Biochemist: The target is an archaeal MPN domain-containing protein, and the binder is a nanobody, numbered sequentially along its chain.

Target: MSRRKVWGIEREVLEMINQASRRTHPLEFVAAMRAEEGVIYELVLLPGSISSEGSATFPSFNLPIDLSIVGSVHSHPGPSNEPSEADLHLFSSYGSTHIITCVPYDMSSWRCYDRQGRPVELQVV

Starting nanobody: QVQLVESGGGLVQPGGSLRLSCAASGFTFSDYTMTWVRQAPGKGPEWIATISSEGDTFYADSTKGRFTISRDNAKNTLYLQMTSLKPEDTALYYCARIDTTKGGKPTETYRGPGTQVTVSS

Co-folded model of the target and the binder:
Amino acid sequence: MSRRKVWGIEREVLEMINQASRRTHPLEFVAAMRAEEGVIYELVLLPGSISSEGSATFPSFNLPIDLSIVGSVHSHPGPSNEPSEADLHLFSSYGSTHIITCVPYDMSSWRCYDRQGRPVELQVV
Amino acid sequence: QVQLVESGGGLVQPGGSLRLSCAASGFTFSDYTMTWVRQAPGKGPEWIATISSEGDTFYADSTKGRFTISRDNAKNTLYLQMTSLKPEDTALYYCARIDTTKGGKPTETYRGPGTQVTVSS
């Protein structure tokens, strides 16, 4: 139950997301995100962070009990960062803050979403 | 003024090959991510391949291993080499420059009129 709403993300985290996504393409990269004082500063790699089925599958079972985890990030193998129906179900079920990145996995290719799948602006710090 | 003009389409037998070109003008071609998209009659657009400004390439599953995207920044030209063509590859093929709108959504803001590829059995 975080008291601070997520407002920002460290540039280094975005660079790590995109690098991992490029390395795993065409498979989807998936991770949880940790925030402190409203700023996402760390990725938490989960068992099955790379989907073997080539689609976004967030391994929600066995997630650590950690109140600093605020949501998820995953990559799309094509050029769209818009959430699928499956993504929307994940967003409504887990965390307040979600990021999707897409081809070509650069600083212009990501978007942030709230629990309802509405776009949210984050400041890059 | 940004312009993209595709060429190289035509009629080809199954198993054949074609090389599509996209001539770009009116912008600094080397700075932009470029993409190929196709649209068959009665269907929505289908992403085929993307090449970043740094030369990294990405492919849709439907064309993986058969199509190769490339660029020649000195000639301001984007290419799509297609091999092992199938009737389901029949479509209008167009190139697009990828821009980012407010809110970080990549868009095909500029696209060419396309070149028809017809693969007939």
């Amino acid at each position: 139950m975080s008291r601070r709403k997520v407002w920002g993300i460290e540039r280094e985290v975005l660079e790590m997301i995109n690098q991992a996504s490029r390395r795993t393409h065409p498979l989807e990269f998936v991770a949880a995100m940790r925030a402190e004082e409203g700023v996402i500063y760390e990725l938490v790699l989960l068992p099955g962070s790379i989907s073997s089925e080539g689609s976004a599958t967030f391994p929600s079972f066995n997630l650590p009990i950690d109140l600093s985890i605020v949501g998820s990030v995953h990559s799309h193998p094509g050029p769209s960062n818009e959430p699928s129906e499956a993504d929307l179900h994940l967003f409504s079920s887990y965390g307040s803050t979600h990021i999707i990145t897409c081809v070509p996995y650069d600083m212009s290719s990501w978007r942030c979403y709230d629990r309802q799948g509405r776009p949210v602006e984050l400041q890059v710090v | 003024q940004v312009q993209l003009v595709e060429s190289g389409g035509g009629l080809v037998q199954p198993g054949g090959s074609l090389r599509l070109s996209c001539a770009a003008s009116g912008f600094t071609f080397s700075d932009y991510t470029m993409t190929w998209v196709r649209q068959a009659p009665g269907k929505g657009p289908e992403w085929i391949a993307t090449i970043s400004s740094e030369g990294d390439t990405f492919y849709a599953d439907s064309t993986k291993g058969r199509f190769t995207i490339s660029r020649d920044n000195a000639k301001n030209t984007l290419y799509l080499q297609m091999t092992s063509l199938k009737p389901e590859d029949t479509a209008l093929y167009y190139c697009a420059r990828i821009d980012t709108t407010k809110g970080g959504k990549p868009t095909e803001t500029y696209r060419g009129p396309g070149t028809q590829v017809t693969v007939s059995s």

How does the starting design sit?

Structural biologist: The structures and binding effects are all computed, not measured, and may be mistaken. The nanobody uses two patches. In one, T33 of CDR1 rests on target P104, framework W47 covers target G78, P79 and V103, and T50 of CDR2 meets target V103. F58, also in CDR2, lies against target H25, V103, P104 and Y105.

The other patch is CDR3. T100 hydrogen-bonds to the backbone of target S108, while the backbones of G103 and G104 bond to target R111 and N81, respectively. K105 forms a salt bridge with target E82, close to the like-charged target R111, and P106 touches target C102.

Biochemist: With that as the current lead, what does the first trial, S52G+D56R, do?

Structural biologist: It is predicted to weaken binding greatly. In CDR2, S52 only grazes target P104, and D56 target R22. The variant cannot be placed reliably. Putting a positive charge near that target arginine may hurt, as may loosening the loop with glycine.

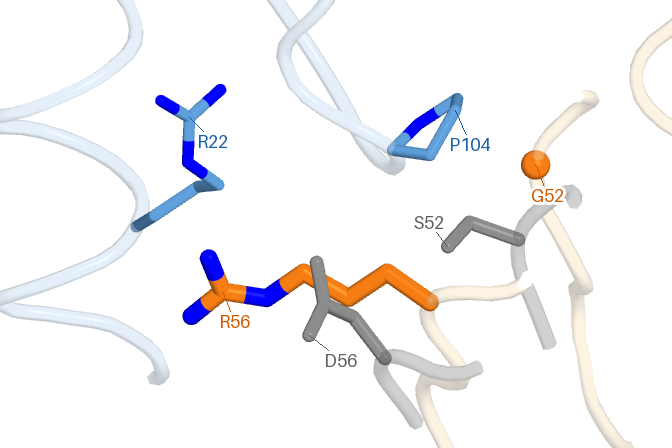
S52G+D56R beside target R22 and P104, with old side chains in gray, new ones in orange and target residues in blue. Here and below, any dashes link polar atoms that lie close in one sampled model; the description keeps to bonds found in a majority of the models.

Biochemist: And T33I+F58Y?

Structural biologist: That is a much poorer predicted binder. Both original residues lean on target P104, so extra bulk might crowd that spot, but there is no dependable pose to check.

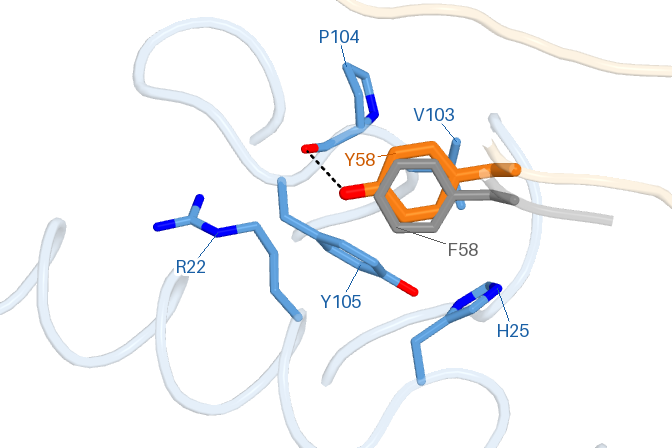
F58Y among target R22, H25, V103, P104 and Y105.

Biochemist: What about F58I+Y59S?

Structural biologist: Predicted binding weakens sharply, and the placement is uncertain. Binder Y59 only brushes target H25, whereas F58 spans a broad surface. I suspect isoleucine cannot replace that flat ring, although the mutations are not separated.

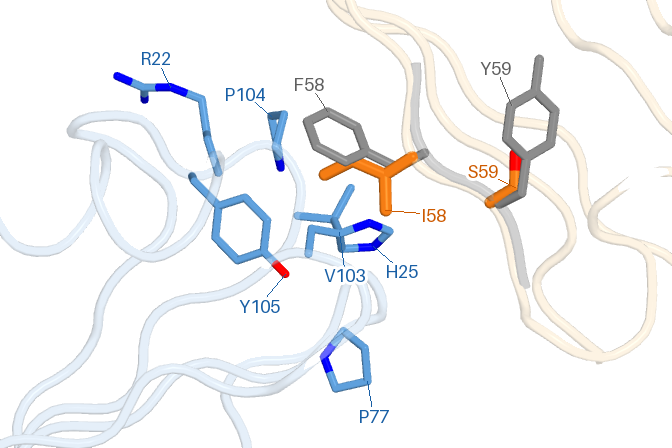
F58I+Y59S laid onto the earlier pose, near target H25, P77 and V103.

Biochemist: How does F58L+G103A fare?

Structural biologist: It is a far poorer predicted binder, with no convincing pose. Leucine is hydrophobic but lacks the aromatic face, and alanine may restrict the backbone that bonds to target R111. Either could matter.

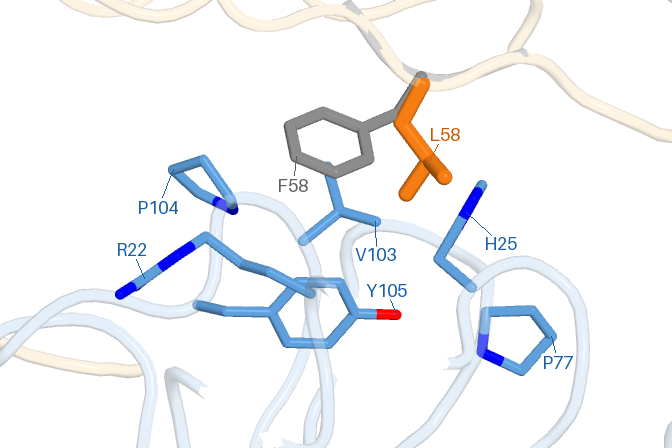
F58L laid onto the earlier pose, near target H25, V103, P104 and Y105.

Biochemist: What does T100S do alone?

Structural biologist: It is predicted to weaken binding. Threonine both touches target S108 and bonds to its backbone. Serine keeps the hydroxyl but drops the methyl, which may help seat this version of CDR3. Its own contacts are too uncertain to read.

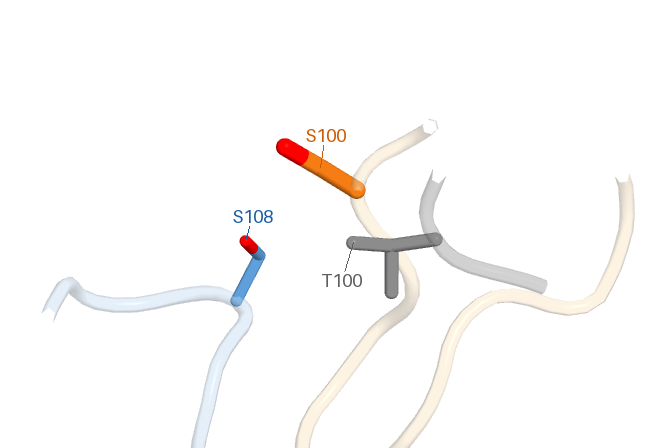
T100S beside target S108.

Biochemist: And F58S+G103Y?

Structural biologist: The pair makes a much poorer predicted binder. Serine removes the ring lying on target H25 and its neighbors, while tyrosine adds bulk where glycine bonds to target R111. Without a reliable pose, neither explanation can be confirmed.

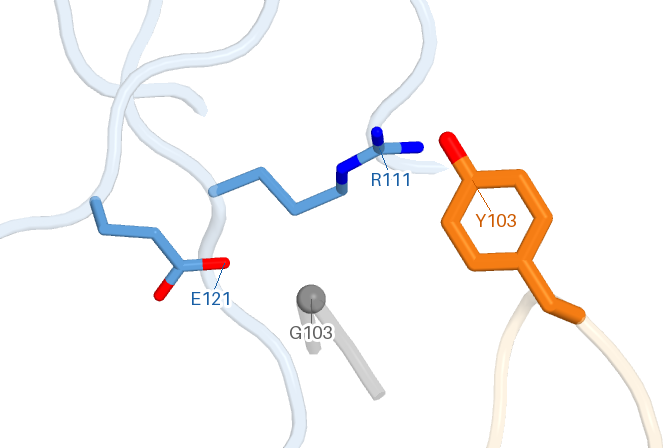
G103Y laid onto the earlier pose, near target R111 and E121.

Biochemist: What happens with F58W+G104H?

Structural biologist: Binding is predicted to weaken severely, and no trustworthy arrangement emerges. Tryptophan may be too large for the phenylalanine's site, or histidine may disturb the glycine backbone that reaches target N81.

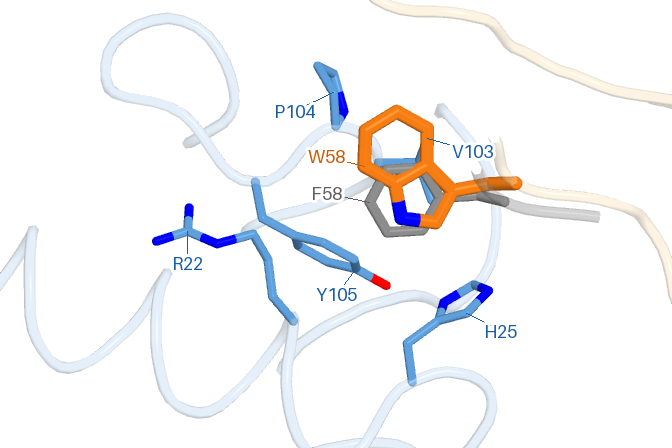
F58W among target R22, H25, V103, P104 and Y105.

Biochemist: How about K105L+P106T?

Structural biologist: It is a poorer predicted binder, and the pose shifts. The salt bridge to target E82 disappears, and leucine settles on target P119, V120 and E121. Threonine gives up target C102 and only skims target R111. Binder S52 gains contact with target P104, but G104 loses its bond to target N81. The original pair seems to help keep CDR3 in register.

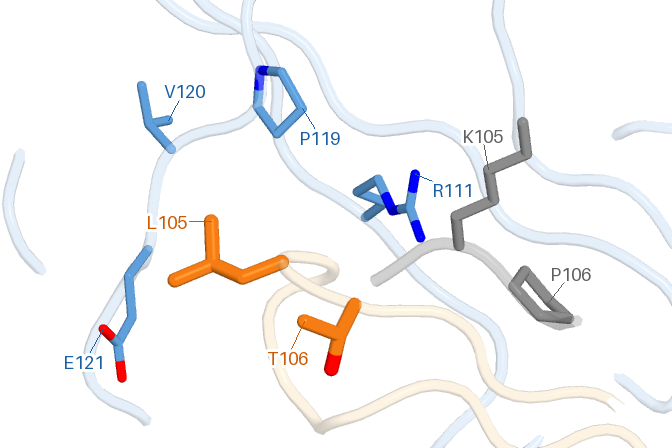
K105L+P106T near target R111, P119, V120 and E121, with the old binder laid onto the new pose.

Biochemist: And K105R+P106R, at the same positions?

Structural biologist: This is predicted to strengthen binding and becomes the current lead. Binder R105 keeps the salt bridge to target E82. R106 reaches much further than proline, touching target N81, C102, S108 and S109, bonding through its backbone to target N81 and pairing with the negative target D106. Binder S52 gains contact with target P104, though W47 and T100 lose some packing. The new polar contacts plausibly help, but both mutations share the result.

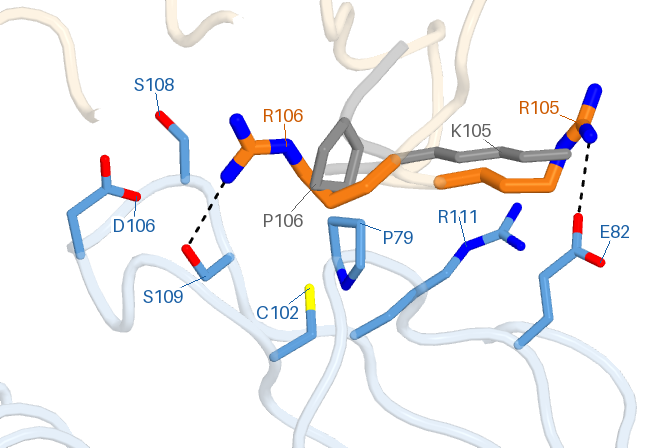
K105R+P106R near target E82, C102, D106, S108 and R111.

Biochemist: What does E108L do on top of that?

Structural biologist: It gives a better predicted binder and is carried forward. Neither residue at this CDR3 position contacts the target steadily. Binder R106 gains a bond to the backbone of target V103 but leaves target N81, and R105 loses packing on target E82. These contacts do not explain the gain.

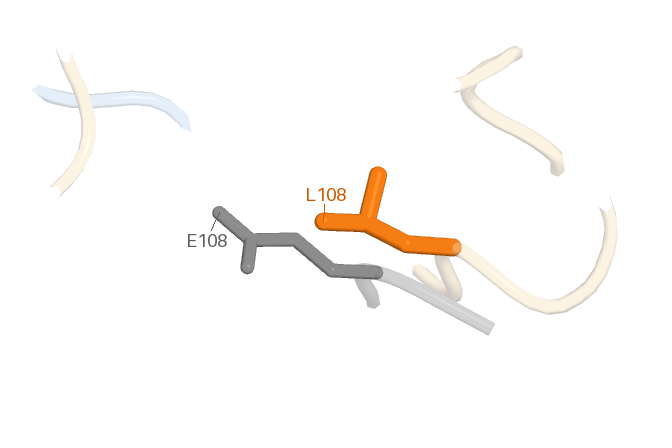
E108L, with no target residue close enough to be drawn.

Biochemist: What about G104E+R105Y?

Structural biologist: That is predicted to weaken binding greatly. Glutamate loses the glycine's backbone bond to target N81, and binder R106 loses its bond to target V103. Tyrosine does lie against target E82, which the arginine only grazes in the current lead. Perhaps the loop needs glycine's flexibility at position 104.

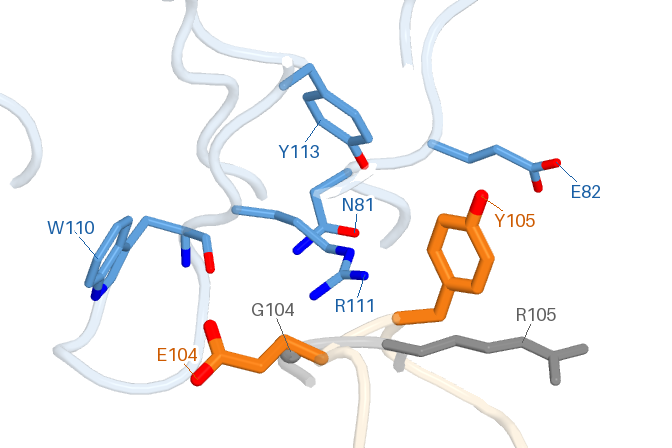
G104E+R105Y near target N81, E82 and R111.

Biochemist: And T100S+G103T?

Structural biologist: It is a better predicted binder and takes over as the current lead. Binder T103 keeps the backbone bond to target R111 and adds a side-chain hydrogen bond, as suits a hydroxyl beside arginine. S100 loses the bond to the backbone of target S108, but R106 now bonds there instead of to target V103. R106 also regains target N81, and R105 closes on target E82. Since T100S alone hurts in the starting design, G103T is the likelier contributor, though no trial isolates it.

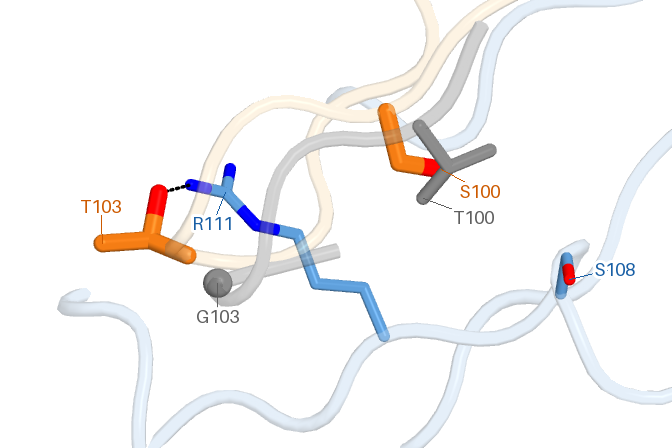
T100S+G103T beside target S108 and R111.

Biochemist: What does F58Y do by itself?

Structural biologist: It is predicted to weaken binding. Tyrosine still covers target H25, V103, P104 and Y105, but loses the contact phenylalanine now makes with target R22. Binder R106 also loses its bond to target N81. Even an added hydroxyl seems to suit this site poorly.

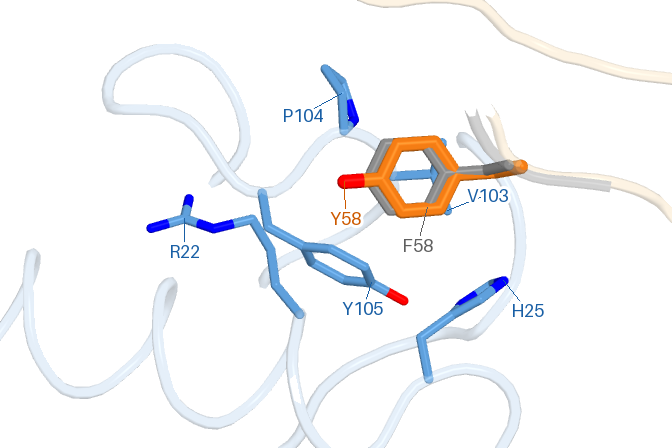
F58Y against target R22, H25, V103, P104 and Y105.

Biochemist: How does S52R+T103S fare?

Structural biologist: It is a much poorer predicted binder. Arginine still touches target P104 but brings its charge close to target R22. Serine keeps neither of threonine's bonds to target R111, and CDR3 loses its backbone bonds to target N81 and its packing on target E82. Repulsion and a less settled loop could both contribute.

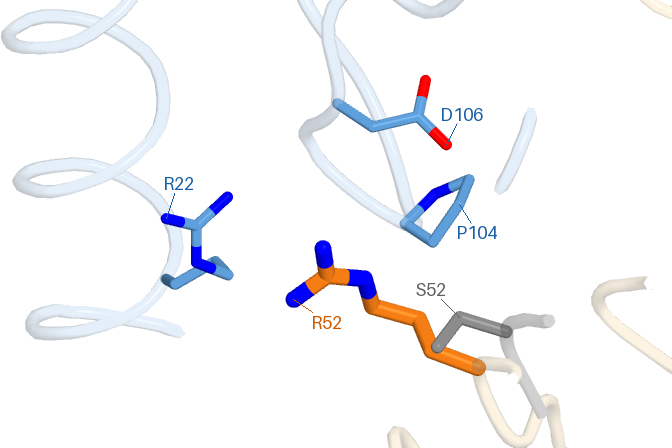
S52R near target R22, P104 and D106.

Biochemist: And F58P+G104K?

Structural biologist: Predicted binding is far weaker, with no credible placement. Proline removes the aromatic ring and constrains the CDR2 backbone, while lysine replaces the glycine that bonds to target N81. Both patches may suffer at once.

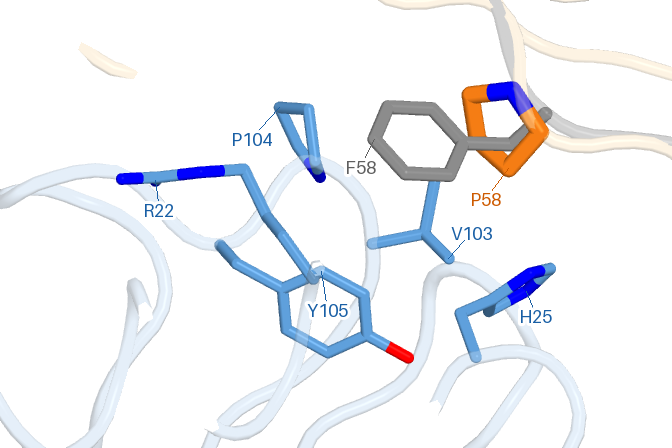
F58P laid onto the earlier pose, near target R22, H25, V103, P104 and Y105.

Biochemist: What comes of S53P+R105E?

Structural biologist: Predicted binding is essentially unchanged, so the current lead stays. Position 53 in CDR2 has no steady contact either way. At binder position 105, the salt bridge switches from target E82 to target R111, suggesting that either charge can find a partner. Binder S100 gains a bond to target S108, while R106 trades its hydrogen bonds for contact with target C102, and F58 leaves target R22. Gains and losses may cancel.

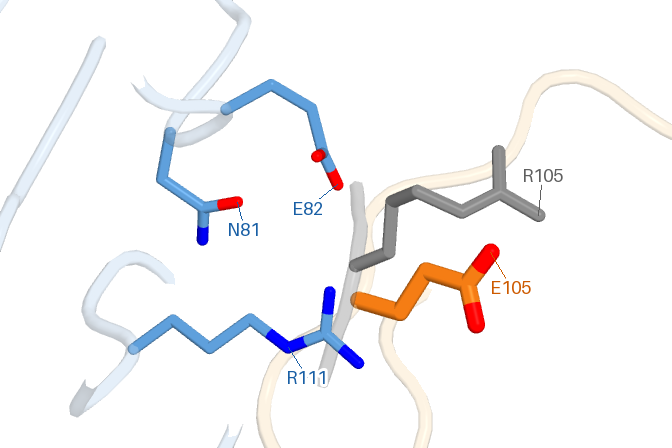
R105E near target N81, E82 and R111.

Biochemist: What about T33I+R106L?

Structural biologist: The pair is predicted to weaken binding sharply. Isoleucine rests on target P104 just as threonine does. Leucine touches target C102 but loses the arginine's bonds to target N81 and S108. That looks like the main cost, although T33I is not cleared.

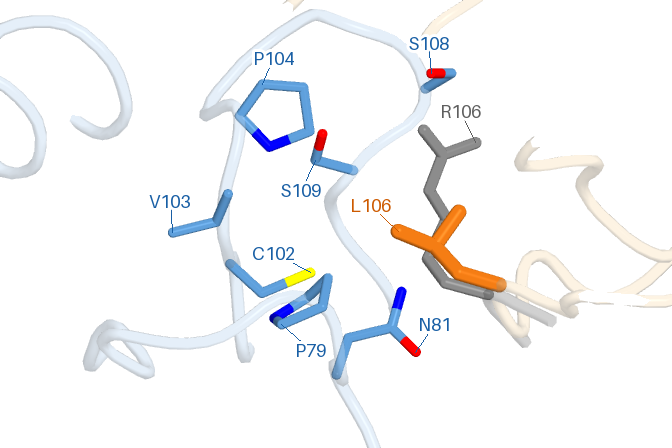
R106L near target N81, C102, S108 and S109.

Biochemist: And I98Y+R106W?

Structural biologist: This is a far poorer predicted binder. In CDR3, I98 only brushes target P79, whereas tyrosine reaches target P104. Tryptophan lies on target P79, without the bonds to target N81 and S108. Binder S52 also leaves target P104, and T103 loses its side-chain bond to target R111. The new aromatic packing apparently cannot repay those losses.

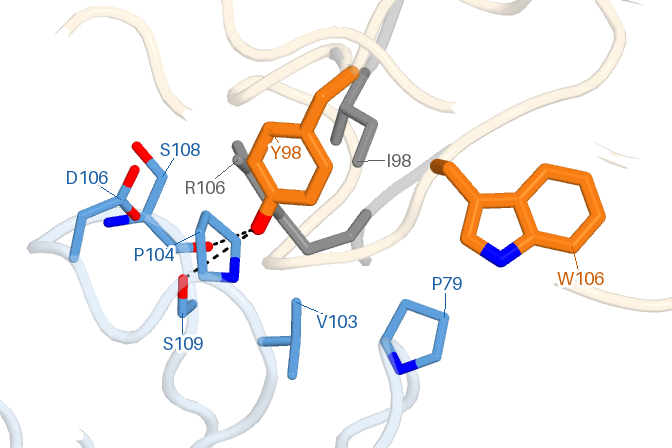
I98Y+R106W near target P79, P104 and S108, with the old binder laid onto the new pose.

Biochemist: Which design comes out best overall?

Structural biologist: The one carrying T100S+G103T+K105R+P106R+E108L, all in CDR3. It is a far better predicted binder than the start, with moderate confidence in its modelled interface.

Final nanobody: QVQLVESGGGLVQPGGSLRLSCAASGFTFSDYTMTWVRQAPGKGPEWIATISSEGDTFYADSTKGRFTISRDNAKNTLYLQMTSLKPEDTALYYCARIDSTKTGRRTLTYRGPGTQVTVSS

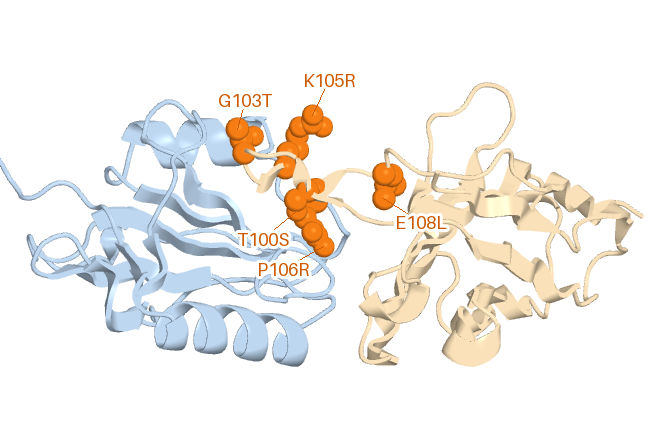
The final complex, with the target in pale blue, the binder in pale orange and the side chains that differ from the start as orange spheres.

Biochemist: So what does this target want from a binder?

Structural biologist: The predictions favor a snug patch around target V103 and P104, built from binder T33, W47, T50, S52 and F58. Phenylalanine is preferred at 58: every variant replacing it fares worse, though only tyrosine is tested alone.

In CDR3, they favor polar contacts: threonine at 103 for target R111, glycine at 104 for a backbone bond to target N81, a charged side chain at 105 for target E82 or R111, and arginine at 106 for target N81 and S108. Leucine is favored over glutamate at binder 108, for no clear structural reason.

The things to avoid, inferred from paired mutations, are positive charge near target R22, bulky replacements for binder G104, and hydrophobic or aromatic side chains at binder positions 105 and 106.